The target is a PepSY domain-containing protein from Macrococcus. The binder's site is a stretch of beta strands and adjoining loops, rich in aspartate and glutamate, with small polar residues and a few lysines among them. Every structure and outcome here is computed, and none comes from a binding experiment.

Target sequence: MMNKYIKQSSALVLGASLLLGACGNEDDKSVDYSEVKTDATQAIETAQKEVKGDLESISFDYDDKEKKWAYDVNLRDGNESHEVTVDAVSNKVLKKESEKENDKETTINYKDVTPVEDIIEVAKKEYNGDVKEWSLDEDDGVVKYDVELAKDGKSKEFEIDAKTKEIIK

The starting design is a helical minibinder of 79 residues: SAWEEVKERLEEIFEMLEGGLTQKEVFKKLIEVIREEWKKGKHRDELIKFVKEKARERDLKRLARLLRKEFRKLIREDE

Computed backbone of the complex, before any changes:
């Protein structure tokens, strides 16, 4: 009996099967990241099909305008910077914004860093909450994750080296 | 007050997006004011909150990322 669990009278468990939602409305939304159907690799691939560019950064949070959990994938192509917003449930492009960029290009190969799922587990050992947001970018030559976890109306942020999994602060 | 004047300066810089500046160009202008106020040491938490809120109100994802990195750098330099 299951699937449904659903339970479930369909009504009975529907709330449980929708655990991707946040508890609050605005900046308080958080999610159990293990329930997120689109992973970072898929979101990056989707963004790169939409526009030419190499990954410069990626982030994940609740997009208040779209009312969806989304990835924001920043791709760089020479002097152009493209930010592609990808629905974290459907893996569809929600929007794209572009601007000129004259600064030196920095790029990340996601295959060369620790997958974010492992990084979230490192952070949860210190503060066992749900994900409010995370990001991956390069800062001063070091590729780093930033992870914010929320629990019981409070949150904690972590900076974690994307290659060593070491908490920096 | 001096803090209110800083908030007005920051808001004016955010409004330059409406005048056609990019998020990166606005960031460069914001950090000049942010660094100046940070050195004073009196309103650091308020500064972070105000700037983060203004970027979120405008859905400025790239700018928010750049600002987060700058604040982390400022915090590290004080340690």
């Amino acid at each position: 009996m299951m699937n449904k669990y659903i339970k479930q009278s369909s009504a009975l468990v529907l709330g449980a099967s929708l655990l991707l939602g946040a508890c609050g409305n605005e900046d308080d939304k958080s999610v159990d990241y293990s329930e997120v159907k689109t992973d970072a690799t898929q979101a990056i691939e989707t963004a790169q099909k939409e526009v030419k560019g190499d990954l410069e950064s990626i982030s994940f949070d609740y997009d208040d305008k779209e009312k969806k959990w989304a990835y924001d994938v920043n791709l760089r192509d020479g002097n152009e910077s493209h930010e592609v917003t990808v629905d974290a449930v459907s893996n569809k492009v929600l929007k794209k914004e572009s601007e000129k960029e004259n600064d030196k290009e920095t790029t990340i190969n996601y295959k060369d860093v620790t997958p974010v799922e492992d990084i979230i587990e490192v952070a949860k050992k210190e503060y066992n909450g749900d994900v409010k947001e995370w990001s991956l970018d390069e800062d001063d030559g070091v590729v780093k994750y930033d992870v914010e976890l929320a629990k019981d109306g409070k949150s904690k942020e972590f900076e974690i080296d994307a290659k060593t999994k070491e908490i920096i602060k | 007050s001096a803090w209110e004047e800083v908030k007005e300066r920051l808001e004016e810089i955010f409004e330059m997006l409406e005048g056609g500046l990019t998020q990166k160009e606005v960031f460069k202008k914001l950090i000049e004011v942010i660094r100046e106020e940070w050195k004073k040491g009196k309103h650091r938490d308020e500064l972070i909150k105000f700037v983060k809120e203004k970027a979120r109100e405008r859905d400025l994802k790239r700018l928010a990322r750049l600002l987060r990195k700058e604040f982390r750098k400022l915090i590290r330099e004080d340690e």

The binder faces the site mainly with the lysines and arginines of helix 4, while the start of helix 2 lies against target E99 and E101. Each design is compared with the parent sequence, meaning the best one so far.

## Design 1: D59S+R62M+R65E

D59S+R62M+R65E is predicted to bind far worse. In the parent sequence, binder D59 forms a salt bridge with target K95, R62 pairs with target E99 and E101, and R65 hydrogen bonds to target S57. The variant cannot be placed reliably, but losing two arginines and pointing a glutamate at an acidic surface is a plausible cause.

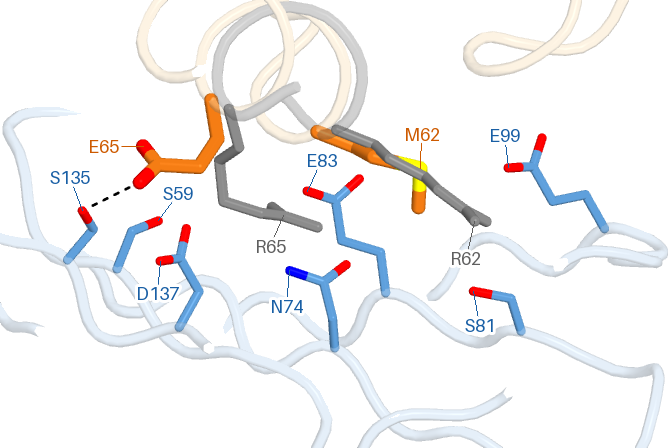
R62M and R65E near target N74, S81, E83 and E99, with old side chains in gray, new ones in orange and target residues in blue. The close-ups each come from a single predicted structure, whose polar contacts are dashed; only those that persist from model to model count as bonds in the text.

## Design 2: E79Y

E79Y leaves predicted affinity about the same and is not kept. The binder's last residue only grazes target K169 as a glutamate and finds no lasting partner as a tyrosine, so little seems to depend on it.

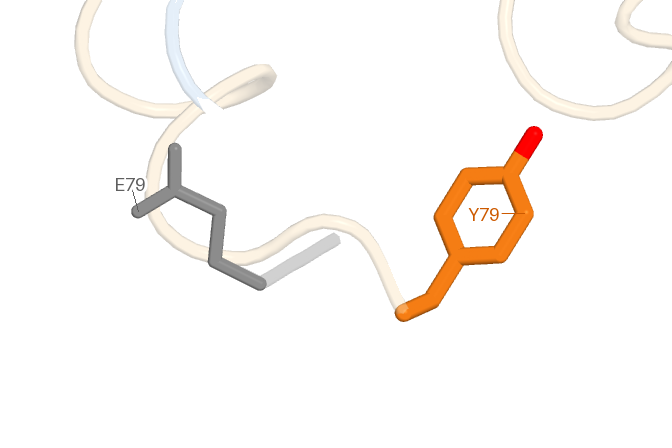
E79Y, with the old binder laid onto the new pose and no target residue near enough to draw.

## Design 3: R62N+R68Y+R76D

The calculation disfavors R62N+R68Y+R76D. All three helix 4 arginines form salt bridges in the parent sequence: R62 with target E99 and E101, R68 with target D146, and R76 with target D139 and E159. The new pose is uncertain. Losing so much positive charge probably hurts, although no single substitution can be blamed.

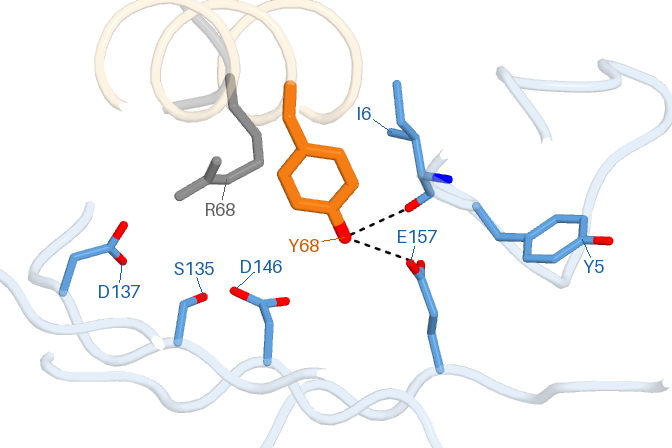
R68Y beside target S135, D137, D146 and E157.

## Design 4: K24R

K24R is predicted to bind better and becomes the parent sequence. This helix 2 arginine keeps the lysine's salt bridges to target E101 and D103, and its backbone gains a hydrogen bond to target E99.

The binder also moves. Its R56 and R62 now hydrogen bond to the target backbone at Y62 and S81, while its K28 and R62 each lose a salt bridge. The benefit may come from this new seating as much as from the arginine itself.

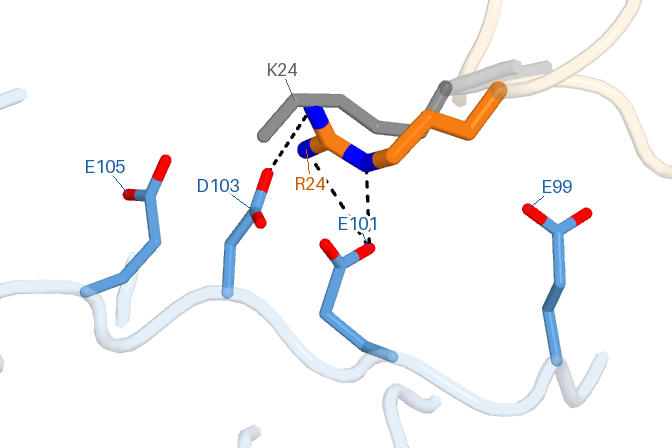
K24R with target E99, E101, D103 and E105.

## Design 5: R62I

With R62I, predicted affinity increases, and the substitution is carried forward. The helix 4 arginine hydrogen bonds to target S81 and pairs with target E99. Isoleucine instead rests against target E97 and E99, and the backbones of binder residues 61 and 62 both gain hydrogen bonds to that E97.

Even glutamate has a nonpolar stretch between its backbone and its charged tip. A compact hydrophobic residue may exploit such surface while letting the helix backbone approach.

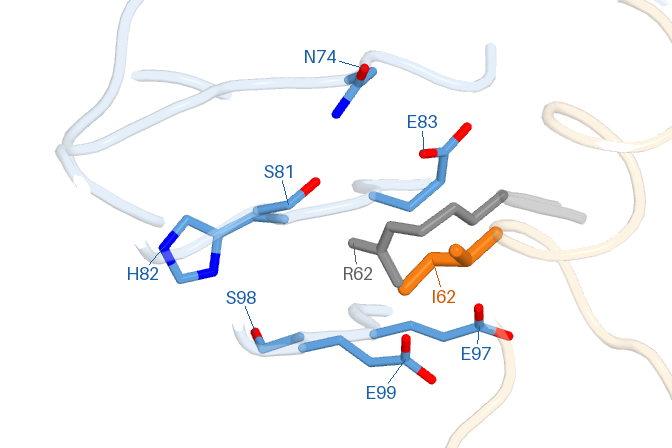
R62I among target S81, E83, E97 and E99.

## Design 6: L17V+R24Y+R72K

L17V+R24Y+R72K scores above the parent sequence and replaces it. Binder Y24 gives up a salt bridge to target E101 and a hydrogen bond to target S81, but still lies against E101 and keeps its backbone bond to target E99. Binder K72 retains the salt bridge to target D146 while losing target S135 and D137. Position 17, in helix 1, has no stable contact before or after.

Elsewhere, binder R65, R68 and K69 gain interactions with target S81, D137 and E105, respectively. Neighboring side chains may be making better use of the freed partners, but the credit cannot be divided among the substitutions.

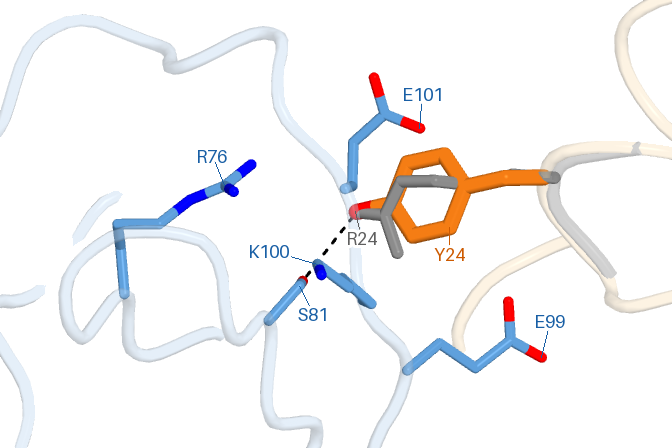
R24Y near target S81, E99 and E101.

## Design 7: R68A

R68A is predicted to bind worse. Binder R68, in helix 4, lies against target S135 and forms a salt bridge with target D137. Alanine does neither and touches target L20 in a shifted pose. Binder K69 also loses target E105, suggesting that the arginine helps position the helix.

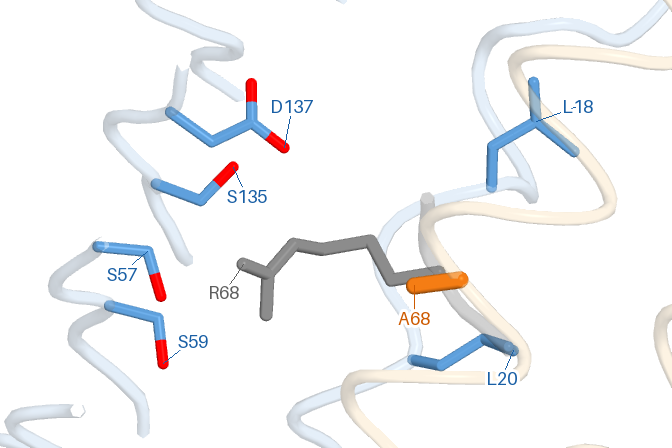
R68A with target L18, L20, S135 and D137.

## Design 8: T22H+Q23K+R65Y

Predicted affinity decreases sharply with T22H+Q23K+R65Y. Binder T22 has little contact to lose, but Q23 hydrogen bonds to target E97 and E99, which lysine only brushes. Binder R65 hydrogen bonds to target N74 and S81 and pairs with target E83. Tyrosine trades these bonds for one to target E56, lying against target S57 and N74 as the binder shifts. Disrupting either polar network could explain the drop.

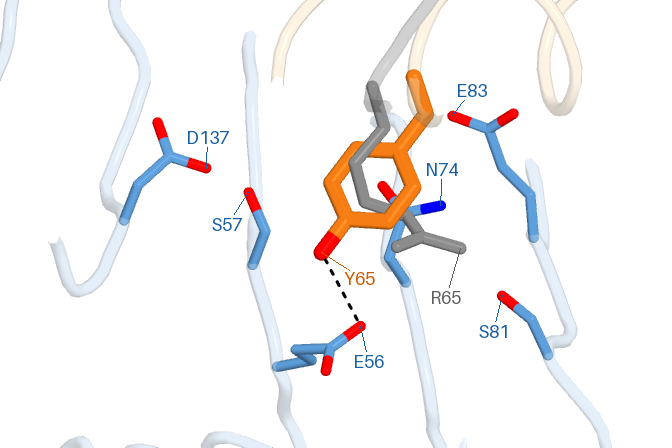
R65Y among target E56, S57, N74, S81 and E83.

## Design 9: E53I

E53I scores level with the parent sequence and is not adopted. The helix 3 glutamate has no regular target partner, and isoleucine only just reaches target N25, as fits a position at the edge of the interface.

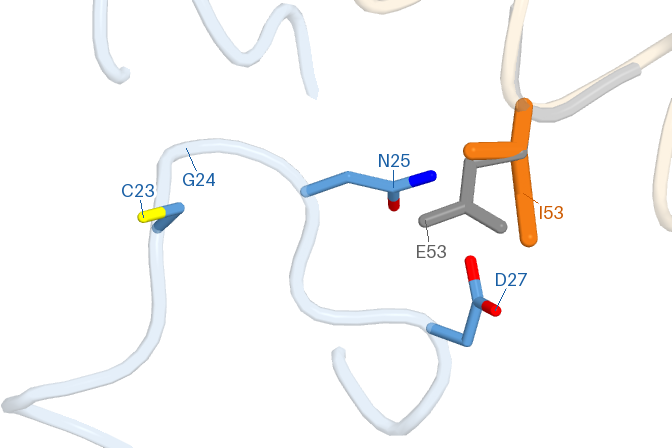
E53I near target C23, G24, N25 and D27.

## Design 10: K69Y

K69Y makes little difference to predicted affinity, so the lysine stays. On helix 4 it pairs with target E105 and lies against target D137. Tyrosine loses the salt bridge but contacts both residues and hydrogen bonds to target S57, apparently an even trade.

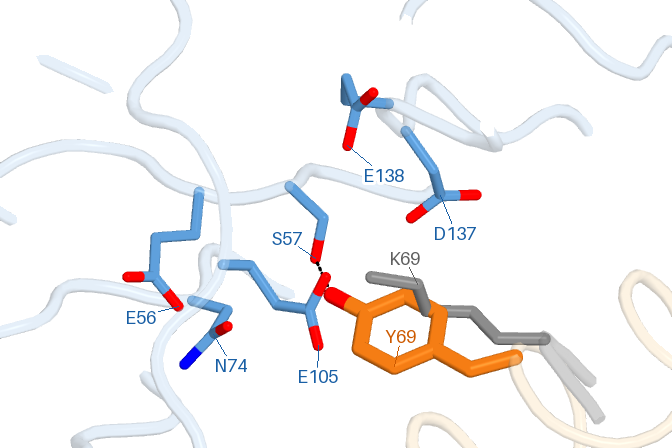
K69Y with target S57, E105 and D137.

## Design 11: Y24R+L60W+R68Q

Y24R+L60W+R68Q scores below the parent sequence. Binder R24 makes salt bridges to target E99 and E101, while loop position 60 merely skims target E97 with either side chain. Binder Q68 loses the arginine's hold on target S135 and D137, and the pose changes. That loss is a reasonable suspect given R68A, though this design does not isolate it.

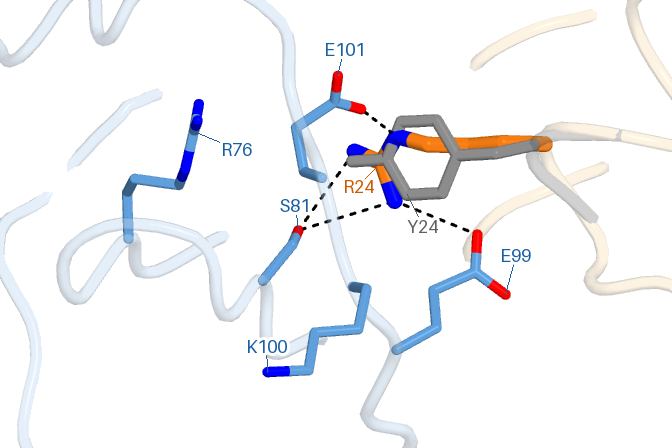
Y24R beside target E99, K100 and E101.

## Design 12: D59W

D59W is strongly disfavored by the calculation. Binder D59, in the loop before helix 4, pairs with target K95 despite sitting near the like-charged target D63. Tryptophan keeps the backbone hydrogen bond to that lysine but loses the salt bridge. The binder moves, and its K52 and R56 lose their salt bridges to target E133 and D61. Lost charge, added bulk or both may be unseating helix 3.

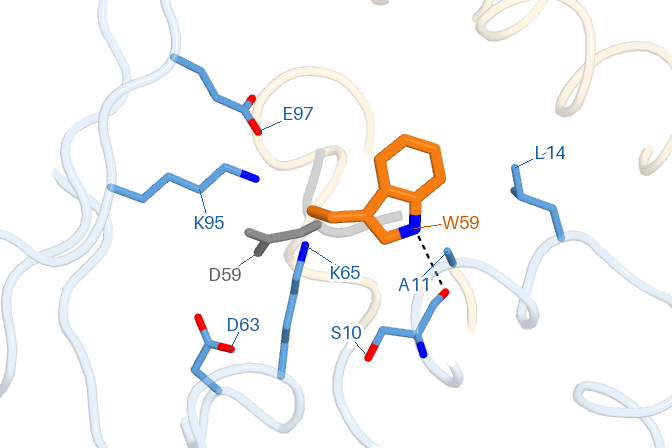
D59W among target D63, K65, K95 and E97.

## Design 13: I62L+K69T+R76Y

I62L+K69T+R76Y scores far below the parent sequence. It reshapes the binder side chain that rests on target E97 and E99, and removes the charges that pair binder K69 with target E105 and binder R76 with target D139. No dependable pose emerges, so the contacts cannot show which change matters most.

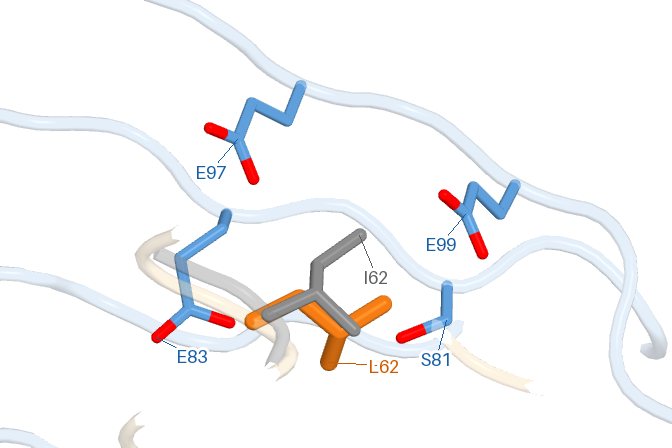
I62L, with the variant laid onto the earlier design's pose, near target S81, E83, E97 and E99.

## Design 14: R68V

With R68V, predicted affinity decreases. Valine touches target L18 in place of target S135 and D137, and the displaced binder loses the salt bridge from its K52 to target E133. As with alanine, a small hydrophobic contact seems a poor replacement for arginine's reach and charge.

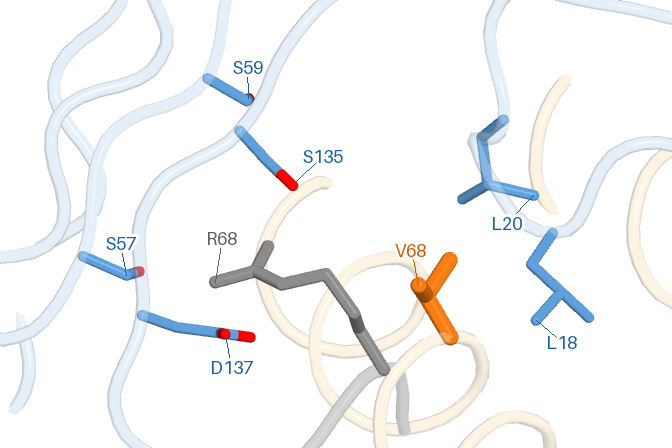
R68V near target L18, L20, S135 and D137.

## Design 15: K69N

K69N is predicted to bind worse. Asparagine loses the salt bridge to target E105 and hardly reaches target D137. The pose shifts, and binder R68 lets go of target S135 and D137. Since uncharged tyrosine is tolerated here, reach and packing probably matter more than charge alone.

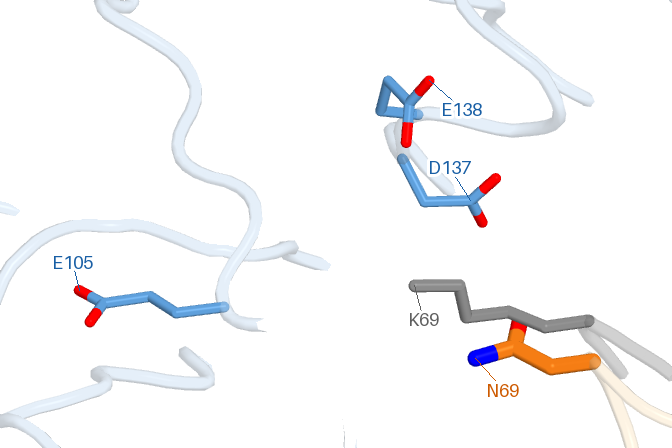
K69N with target E105, D137 and E138.

## Design 16: Y24N+K73E+R76F

The calculation heavily disfavors Y24N+K73E+R76F. Binder N24 keeps the backbone bond to target E99 and swaps packing against target E101 for a hydrogen bond. On helix 4, E73 brings a negative charge close to target D139, while F76 loses the arginine's salt bridge to that same residue. The binder shifts, plausibly because attraction to this acidic patch has turned into repulsion, though the three effects are not separated.

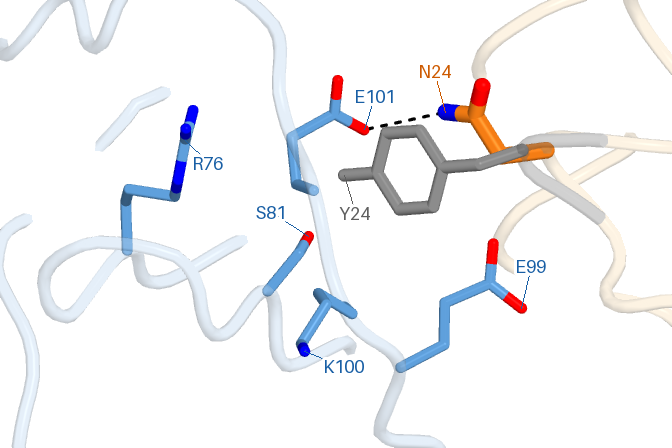
Y24N beside target S81, E99 and E101.

## What this target wants

The best sequence is design 6, which carries L17V+K24Y+R62I+R72K relative to the start. It is predicted to bind far better than the starting design, with a confidently modelled interface.

Final sequence: SAWEEVKERLEEIFEMVEGGLTQYEVFKKLIEVIREEWKKGKHRDELIKFVKEKARERDLKILARLLRKEFKKLIREDE

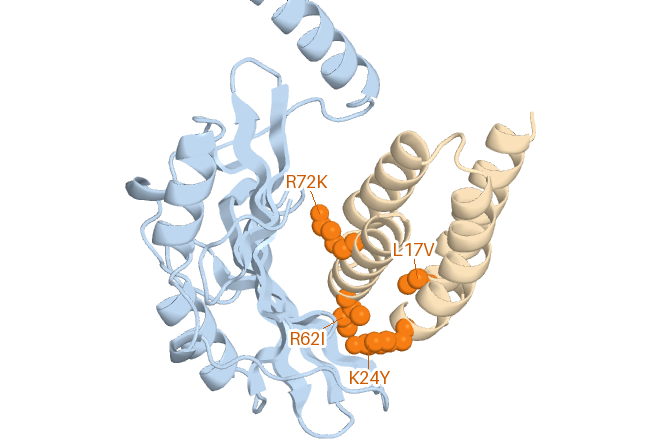
The whole final complex, with the target in pale blue, the binder in pale orange and side chains that differ from the start as orange spheres.

The predictions favor long, positive side chains along helix 4. Binder R65, R68, K72 and R76 pair with target E83, D137, D146 and D139, respectively. The evidence is firmest for R68, since the others change only in combination. Binder position 69 seems to need reach, which either lysine or tyrosine supplies.

Around target E97, E99 and E101, the predictions favor close packing and backbone hydrogen bonds, provided by binder Q23, Y24 and I62. At position 62, isoleucine outscores arginine despite the acidic surroundings. Binder D59 offers a small acidic partner to target K95, while binder K52 and R56 tie helix 3 to nearby target carboxylates.

The changes to avoid, by these calculations, are small neutral residues at binder position 68, a short polar one at 69 and a bulky aromatic at 59. Combinations that remove R65 or R76, or put acidic residues on the contact face of helix 4, are also disfavored.